# Side-chain swaps in a nanobody designed against the AbiEi antitoxin

The target, a sequence from the transcriptional regulator and antitoxin AbiEi: MKLNKNEEWIISYLKGKDYVSPSVIGKTHSQAFGFSETHHSSWASPICLRLVKKGLLLRNDKGHYKLNEI

The starting nanobody (VHH): QVQLVESGGGSVQAGGSLRLSCAASGRTSSLRVMAWFRQAPGKERENVAVIFDRFGFTYYAESVKGRFTISRDNAKNTVYLQMNSLKPEDTAVYYCAAGAEIGGPVSRPEQYDYWGQGTQVTVSS

Folding the sequences together gives this model.
Amino acid sequence: MKLNKNEEWIISYLKGKDYVSPSVIGKTHSQAFGFSETHHSSWASPICLRLVKKGLLLRNDKGHYKLNEI
Amino acid sequence: QVQLVESGGGSVQAGGSLRLSCAASGRTSSLRVMAWFRQAPGKERENVAVIFDRFGFTYYAESVKGRFTISRDNAKNTVYLQMNSLKPEDTAVYYCAAGAEIGGPVSRPEQYDYWGQGTQVTVSS
């Protein structure tokens, strides 16, 4: 399996959740790893969009993300 | 141009096990996702399990989690469904499905371009 560590973390984080905004995804990641970044959406959005292109995430009309699961 | 052939169905008593196989042939390198669906009499087809070819992620319907396992043998272009602790409610025709593109929810049949003809699974109490 050829996903990078940030992609794997986002997939693990989204398991069992409804749609989550890229701001929340980025904020949660920063808090988990002790970063003080305030540009959470700018970190999360490019990664989530790559995962959508790979078919692993769904994106709704608000630009929020959910794992493509049953 | 992909053909899917299921095998391994049959009759079994409750608590038993079966292993379904889905052999894929043709232009299989273009496939991105494979899945098992099932349809009981008078019900709509429902997704049972999904496997993403490139990434190895698997997903299961809640009703089968912990009992069923989807897996793939890439060398044989074959996907399996190991069904353990079978219940009468698992009685259905099981279909293998494959998709070349993923543009929406993988639980929906519309995402799958290729379908097998189905194999009957009957679980008696």

The site is largely nonpolar and made mostly of loops. Target L56 is surrounded by F52, F55 and F57 of the nanobody's CDR2, which between them also reach target M1, L3 and the helical residues I11 and K54. The target's C-terminal stretch, L67 to I70, runs past binder Y59, and I70 also meets binder N47, V50 and S107. CDR3 covers target G55 and L58 and hydrogen-bonds to N68 through its own backbone.

All structures and outcomes here are computed rather than measured, with effects on binding inferred from models of the complex. Numbering is sequential along each chain and follows no antibody scheme. Each variant is made from, and compared with, the best design so far, called the template.

## CDR2 side chains and the CDR3 proline

We begin with Y to E at position 59 and P to W at position 105. Binder Y59 lies along target L67, N68, E69 and I70, while P105 rests on target L58, in a strand. Predicted affinity falls sharply, and the nanobody can no longer be placed reliably. A carboxylate near target E69 could be repelled, and an indole could crowd L58, but this variant cannot separate the two effects.

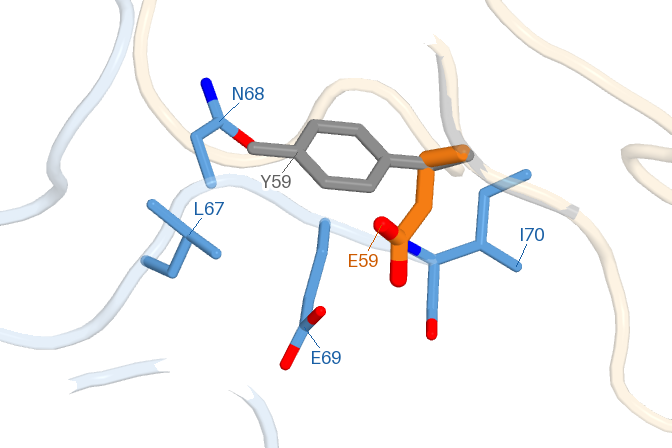
Y to E at position 59, overlaid on the template's pose near target L67, N68, E69 and I70, with the old side chain gray, the new one orange and target residues blue. The close-ups each come from a single predicted structure, whose polar contacts are dashed; the discussion ignores those that don't recur across predictions.

In CDR2, F57 touches target L3, I11 and L56. Swapping F to I at position 57 is expected to enhance affinity greatly, and this variant becomes the template. The isoleucine keeps only the contact with L56, so the contacts alone do not explain the gain. Perhaps a smaller hydrophobic group lets the neighboring rings settle better.

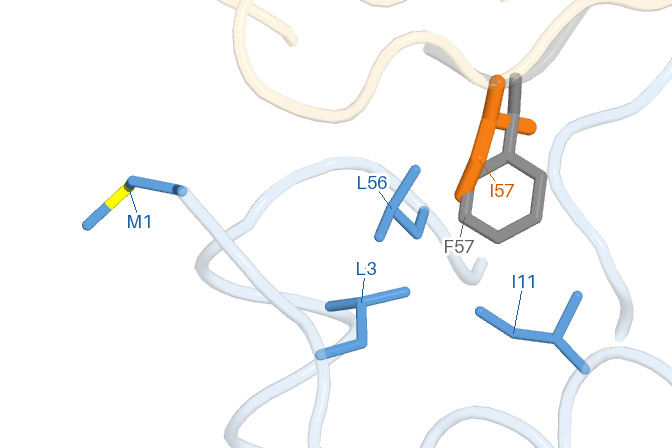
F to I at position 57, with target M1, L3, I11 and L56.

Next comes P to W at position 105 alone, replacing the proline against target L58. The calculation strongly disfavors it and gives no dependable binding geometry. Tryptophan is therefore enough to do the damage in this template, leaving the earlier glutamate's effect unknown. Proline is compact and restricts the backbone, and either property may matter here.

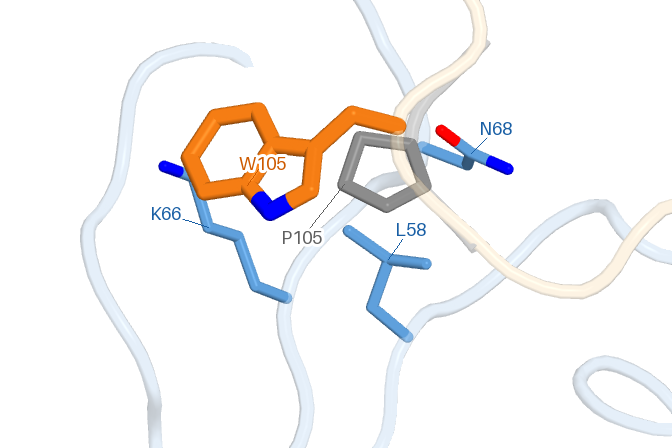
P to W at position 105, overlaid on the template's pose, with target L58, K66 and N68.

The swap of F to R at position 52 replaces a ring that leans on target L56. Predicted binding is far weaker, with no well-defined complex to inspect. A likely reason is the cost of burying a flexible, charged side chain against a leucine.

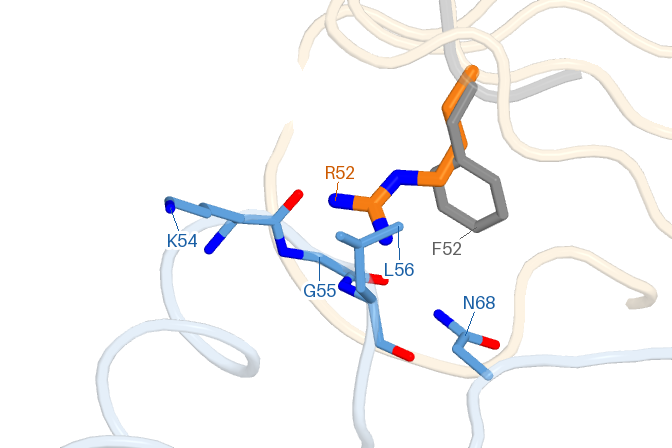
F to R at position 52, overlaid on the template's pose, with target K54, G55, L56 and N68.

## CDR3 and the target's C-terminal stretch

Two CDR3 swaps come together: P to Y at position 105, over target L58, and S to D at position 107, beside target I70. The pair is predicted to destabilize the complex severely, and the nanobody's placement becomes uncertain. Another aromatic in place of the proline is suspect, though the aspartate also brings charge to a nonpolar contact near target E69.

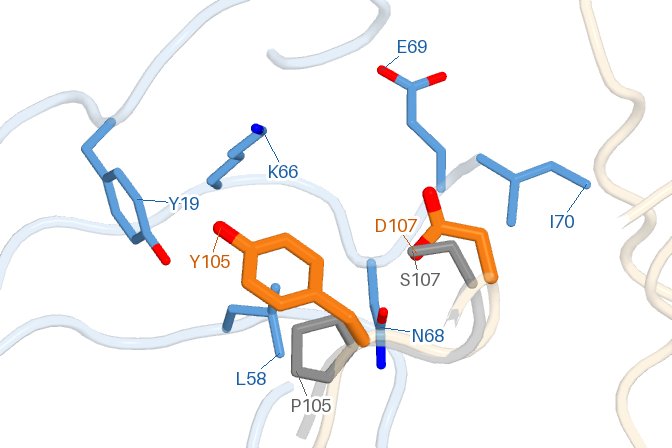
P to Y at position 105 and S to D at position 107, overlaid on the template's pose, with target Y19, L58, K66, N68, E69 and I70.

Binder I102 sits against target G55, where the lack of a side chain allows a close approach. This variant combines I to Y at position 102 with P to W at position 105, the contact with target L58. Predicted affinity drops steeply, and no trustworthy arrangement emerges. Since the tryptophan does this alone, we learn only that the tyrosine fails to rescue it.

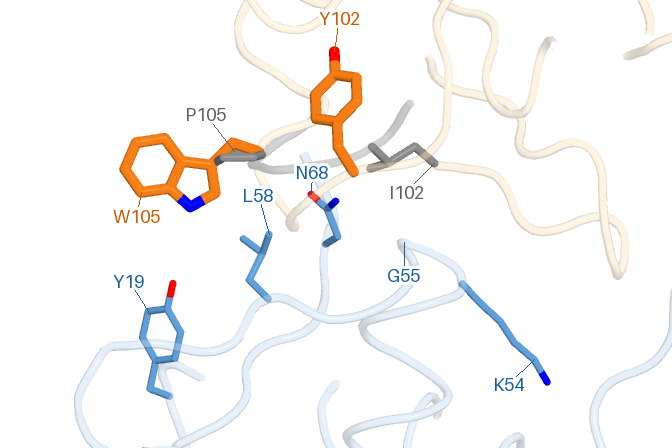
I to Y at position 102 and P to W at position 105, overlaid on the template's pose, with target Y19, K54, G55, L58 and N68.

Binder V106 both nestles against target N68 and makes a backbone hydrogen bond to it. Changing V to Y at position 106 is expected to reduce affinity greatly. The model is too uncertain to show new contacts, but valine's particular shape may be what lets this piece of backbone meet N68.

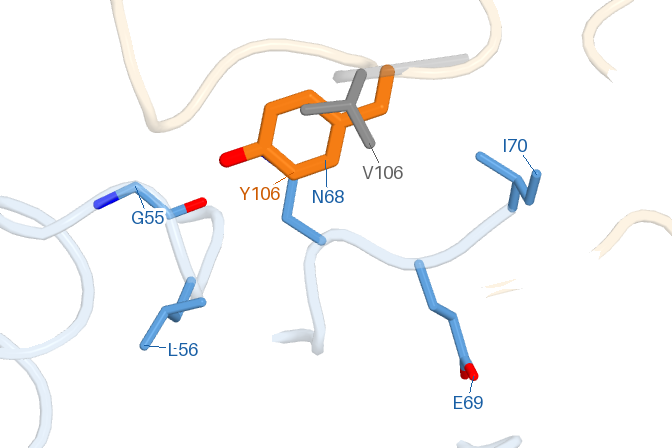
V to Y at position 106, overlaid on the template's pose, with target G55, L56, N68, E69 and I70.

CDR2 meets the same stretch through Y59, which in this template touches target L67, N68 and E69. With Y to L at position 59, predicted binding is much weaker. The leucine contacts E69 and I70 and leaves L67 and N68 behind. Hydrophobicity alone seems insufficient, and the long, flat tyrosine probably spans this segment better.

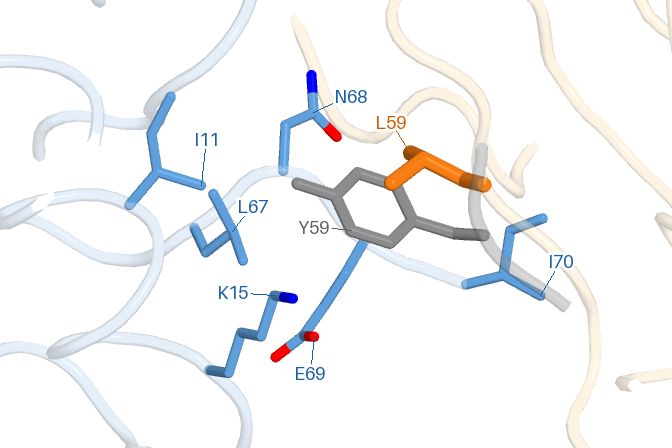
Y to L at position 59, with target I11, K15, L67, N68, E69 and I70.

## Around target L56 and N68

Returning to the ring against target L56, we have F to L at position 52. This variant is heavily disfavored by the calculation. The leucine only grazes L56, and binder R54 loses its contact with target M1, while Y59 picks up target I70. The shorter side chain appears to underfill the space and let CDR2 shift, so charge need not be the whole explanation for the arginine result.

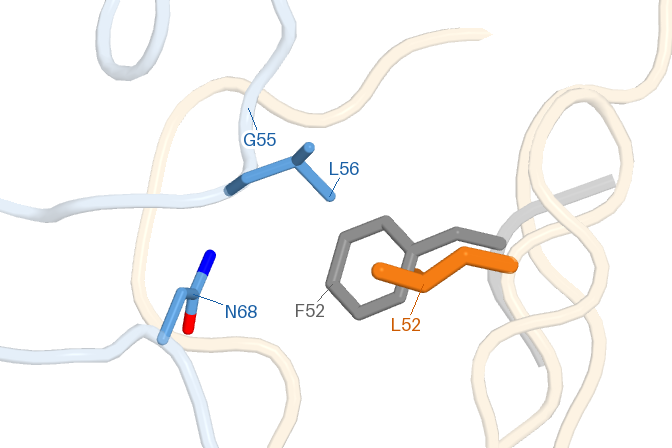
F to L at position 52, with target G55, L56 and N68.

The swap of V to T at position 106 exchanges a methyl for a hydroxyl on the residue that holds target N68. Predicted affinity falls a long way, and the complex has no reliable geometry. Threonine is almost the same size as valine, which suggests that nonpolar character matters here as well as shape.

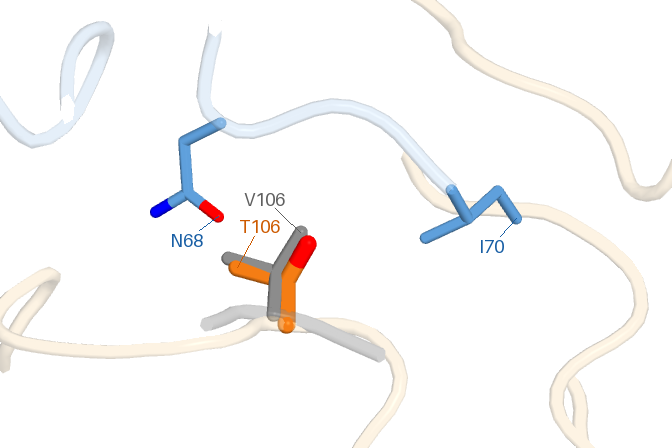
V to T at position 106, overlaid on the template's pose, with target N68 and I70.

Binder F55 lies among target M1, L3, K54 and L56. Here F to Y at position 55 is paired with V to I at position 106, beside target N68. Together they are predicted to destabilize the complex markedly, leaving the nanobody's position unresolved. Each swap adds just one heavy atom, and this variant alone cannot say which is responsible.

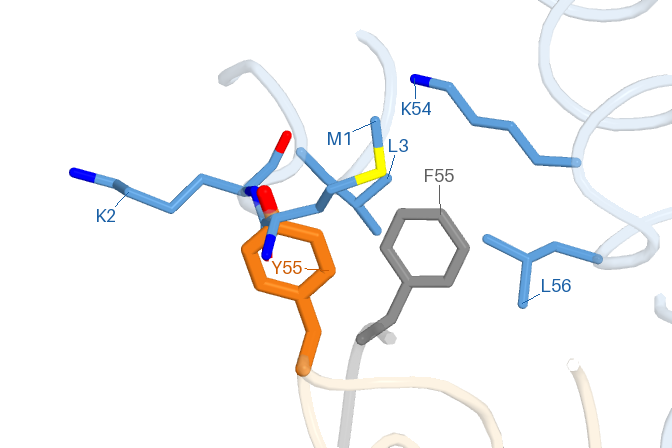
F to Y at position 55, overlaid on the template's pose, with target M1, K2, L3, K54 and L56.

The same F to Y at position 55, in the same cluster, is now paired with G to K at position 103, a CDR3 residue with no persistent target contact. Predicted affinity rises, and both swaps enter the template. Y55 keeps target M1, L3, K54 and L56, while K103 finds no steady partner, so the contacts do not reveal which swap helps. Tyrosine can evidently be accommodated, however, which points to I106 as the likely problem in the preceding variant.

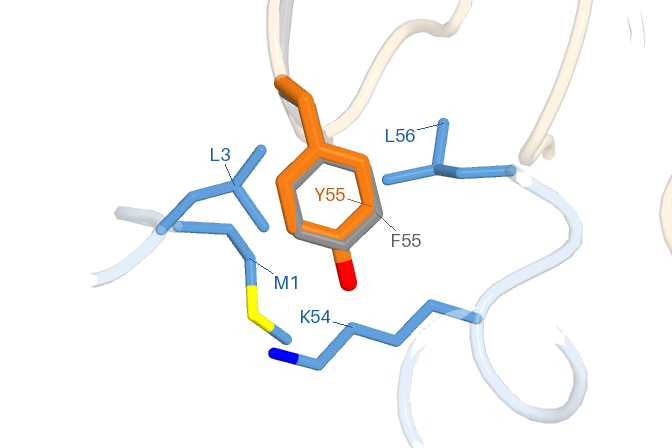
F to Y at position 55, with target M1, L3, K54 and L56.

## The base of CDR3 and the CDR2 face

Binder G99, near the start of CDR3, makes no lasting contact with the target. The swap of G to A at position 99 is favored by the calculation and is carried forward. Alanine makes no lasting contact either, so any benefit is presumably indirect. Its methyl may limit the loop's flexibility or improve packing within the nanobody.

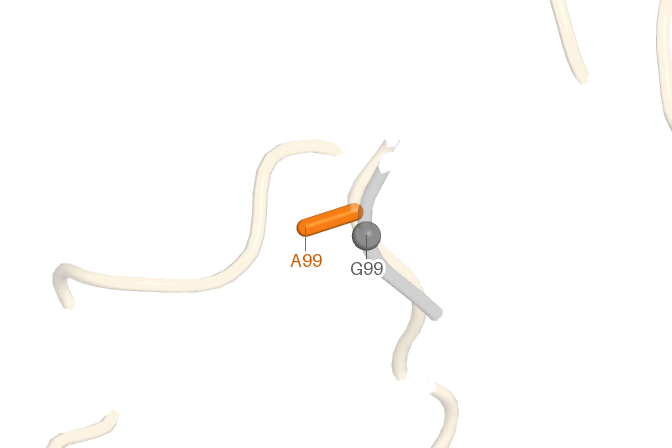
G to A at position 99, with no target residue near enough to be drawn.

The next variant has V to L at position 50 and F to V at position 52, enlarging the residue against target I70 and shrinking the one against target L56. Predicted binding is far weaker, and the model offers no credible placement. Loss of the F52 ring would fit the earlier results, although crowding by L50 may contribute.

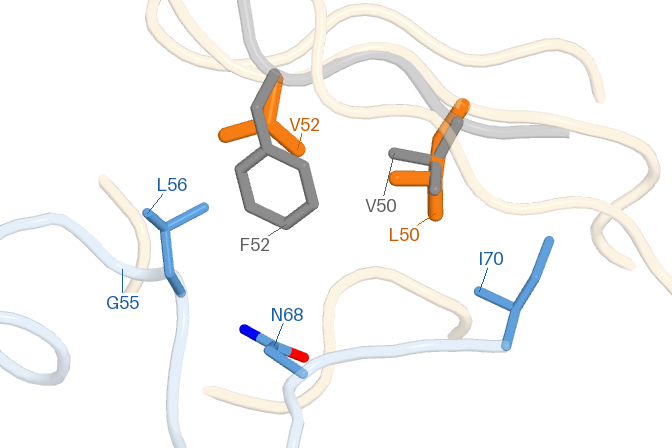
F to V at position 52 and V to L at position 50, overlaid on the template's pose, with target G55, L56, N68 and I70.

With F to I at position 52 and Y to R at position 55, we replace the rings that meet target L56, of which Y55 also touches M1, L3 and K54. The combination is expected to reduce affinity greatly. I52 still reaches L56, but R55 merely brushes target M1, L3 and E8. Binder R54 loses both its packing and its backbone hydrogen bond with M1, which now touches binder D53, and Y59 trades target N68 for I70. CDR2 seems to sit differently without its rings, though neither swap can be blamed alone.

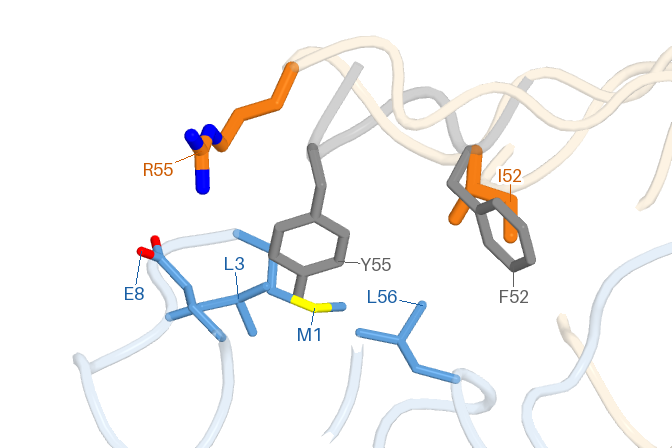
Y to R at position 55 and F to I at position 52, with the template overlaid on the variant's pose beside target M1, L3, E8 and L56.

In CDR3, A to G at position 100 removes a methyl from a residue that has no steady contact with the target. Predicted affinity is essentially unchanged, and the template keeps its alanine. Glycine gains no contact, and a methyl seems to matter less here than at position 99.

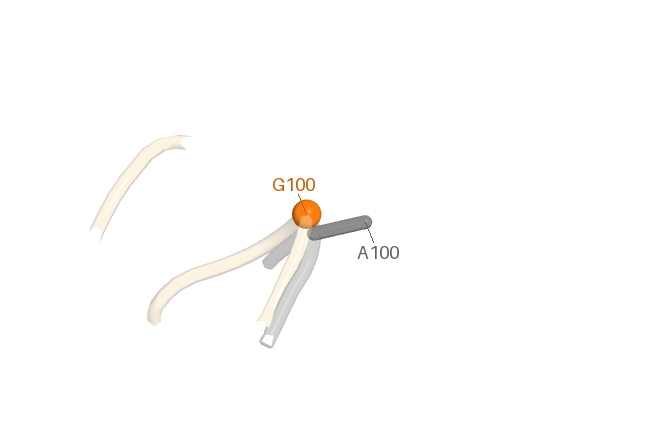
A to G at position 100, with no target residue near enough to be drawn.

## The interface as a whole

The best design of the series: QVQLVESGGGSVQAGGSLRLSCAASGRTSSLRVMAWFRQAPGKERENVAVIFDRYGITYYAESVKGRFTISRDNAKNTVYLQMNSLKPEDTAVYYCAAAAEIKGPVSRPEQYDYWGQGTQVTVSS

It differs from the start by Y55, I57, A99 and K103. Its predicted binding is far stronger than that of the starting nanobody, and its interface is modelled with confidence.

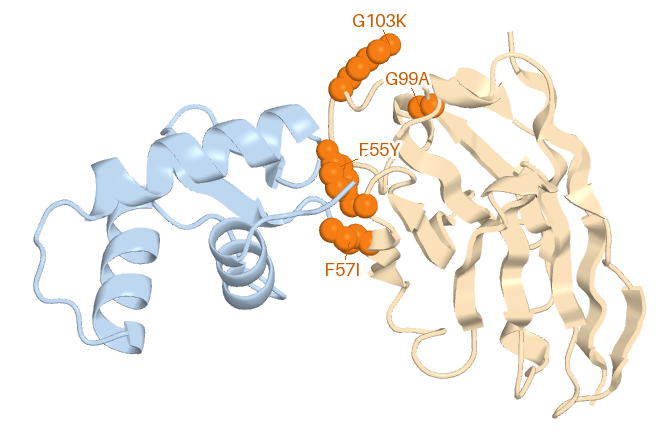
The whole final complex, with the target pale blue, the nanobody pale orange and the side chains that differ from the start as orange spheres.

The predictions favor a closely fitted, largely nonpolar CDR2 face around target L56: phenylalanine at binder position 52, an aromatic ring at 55, and isoleucine over phenylalanine at 57. Along the target's C-terminal stretch they favor tyrosine at binder position 59 and valine at 106, with the backbones of G104 and V106 hydrogen-bonded to target N68. Proline is preferred at 105, against target L58, and alanine is preferred to glycine at 99, away from direct contact.

The swaps to avoid, by the same calculations, are aliphatic or charged replacements for the rings at 52, 55 and 59, bulky aromatics at 105, and larger or more polar residues at 106. That advice is firmest at 52, 59, 105 and 106, where single swaps support it.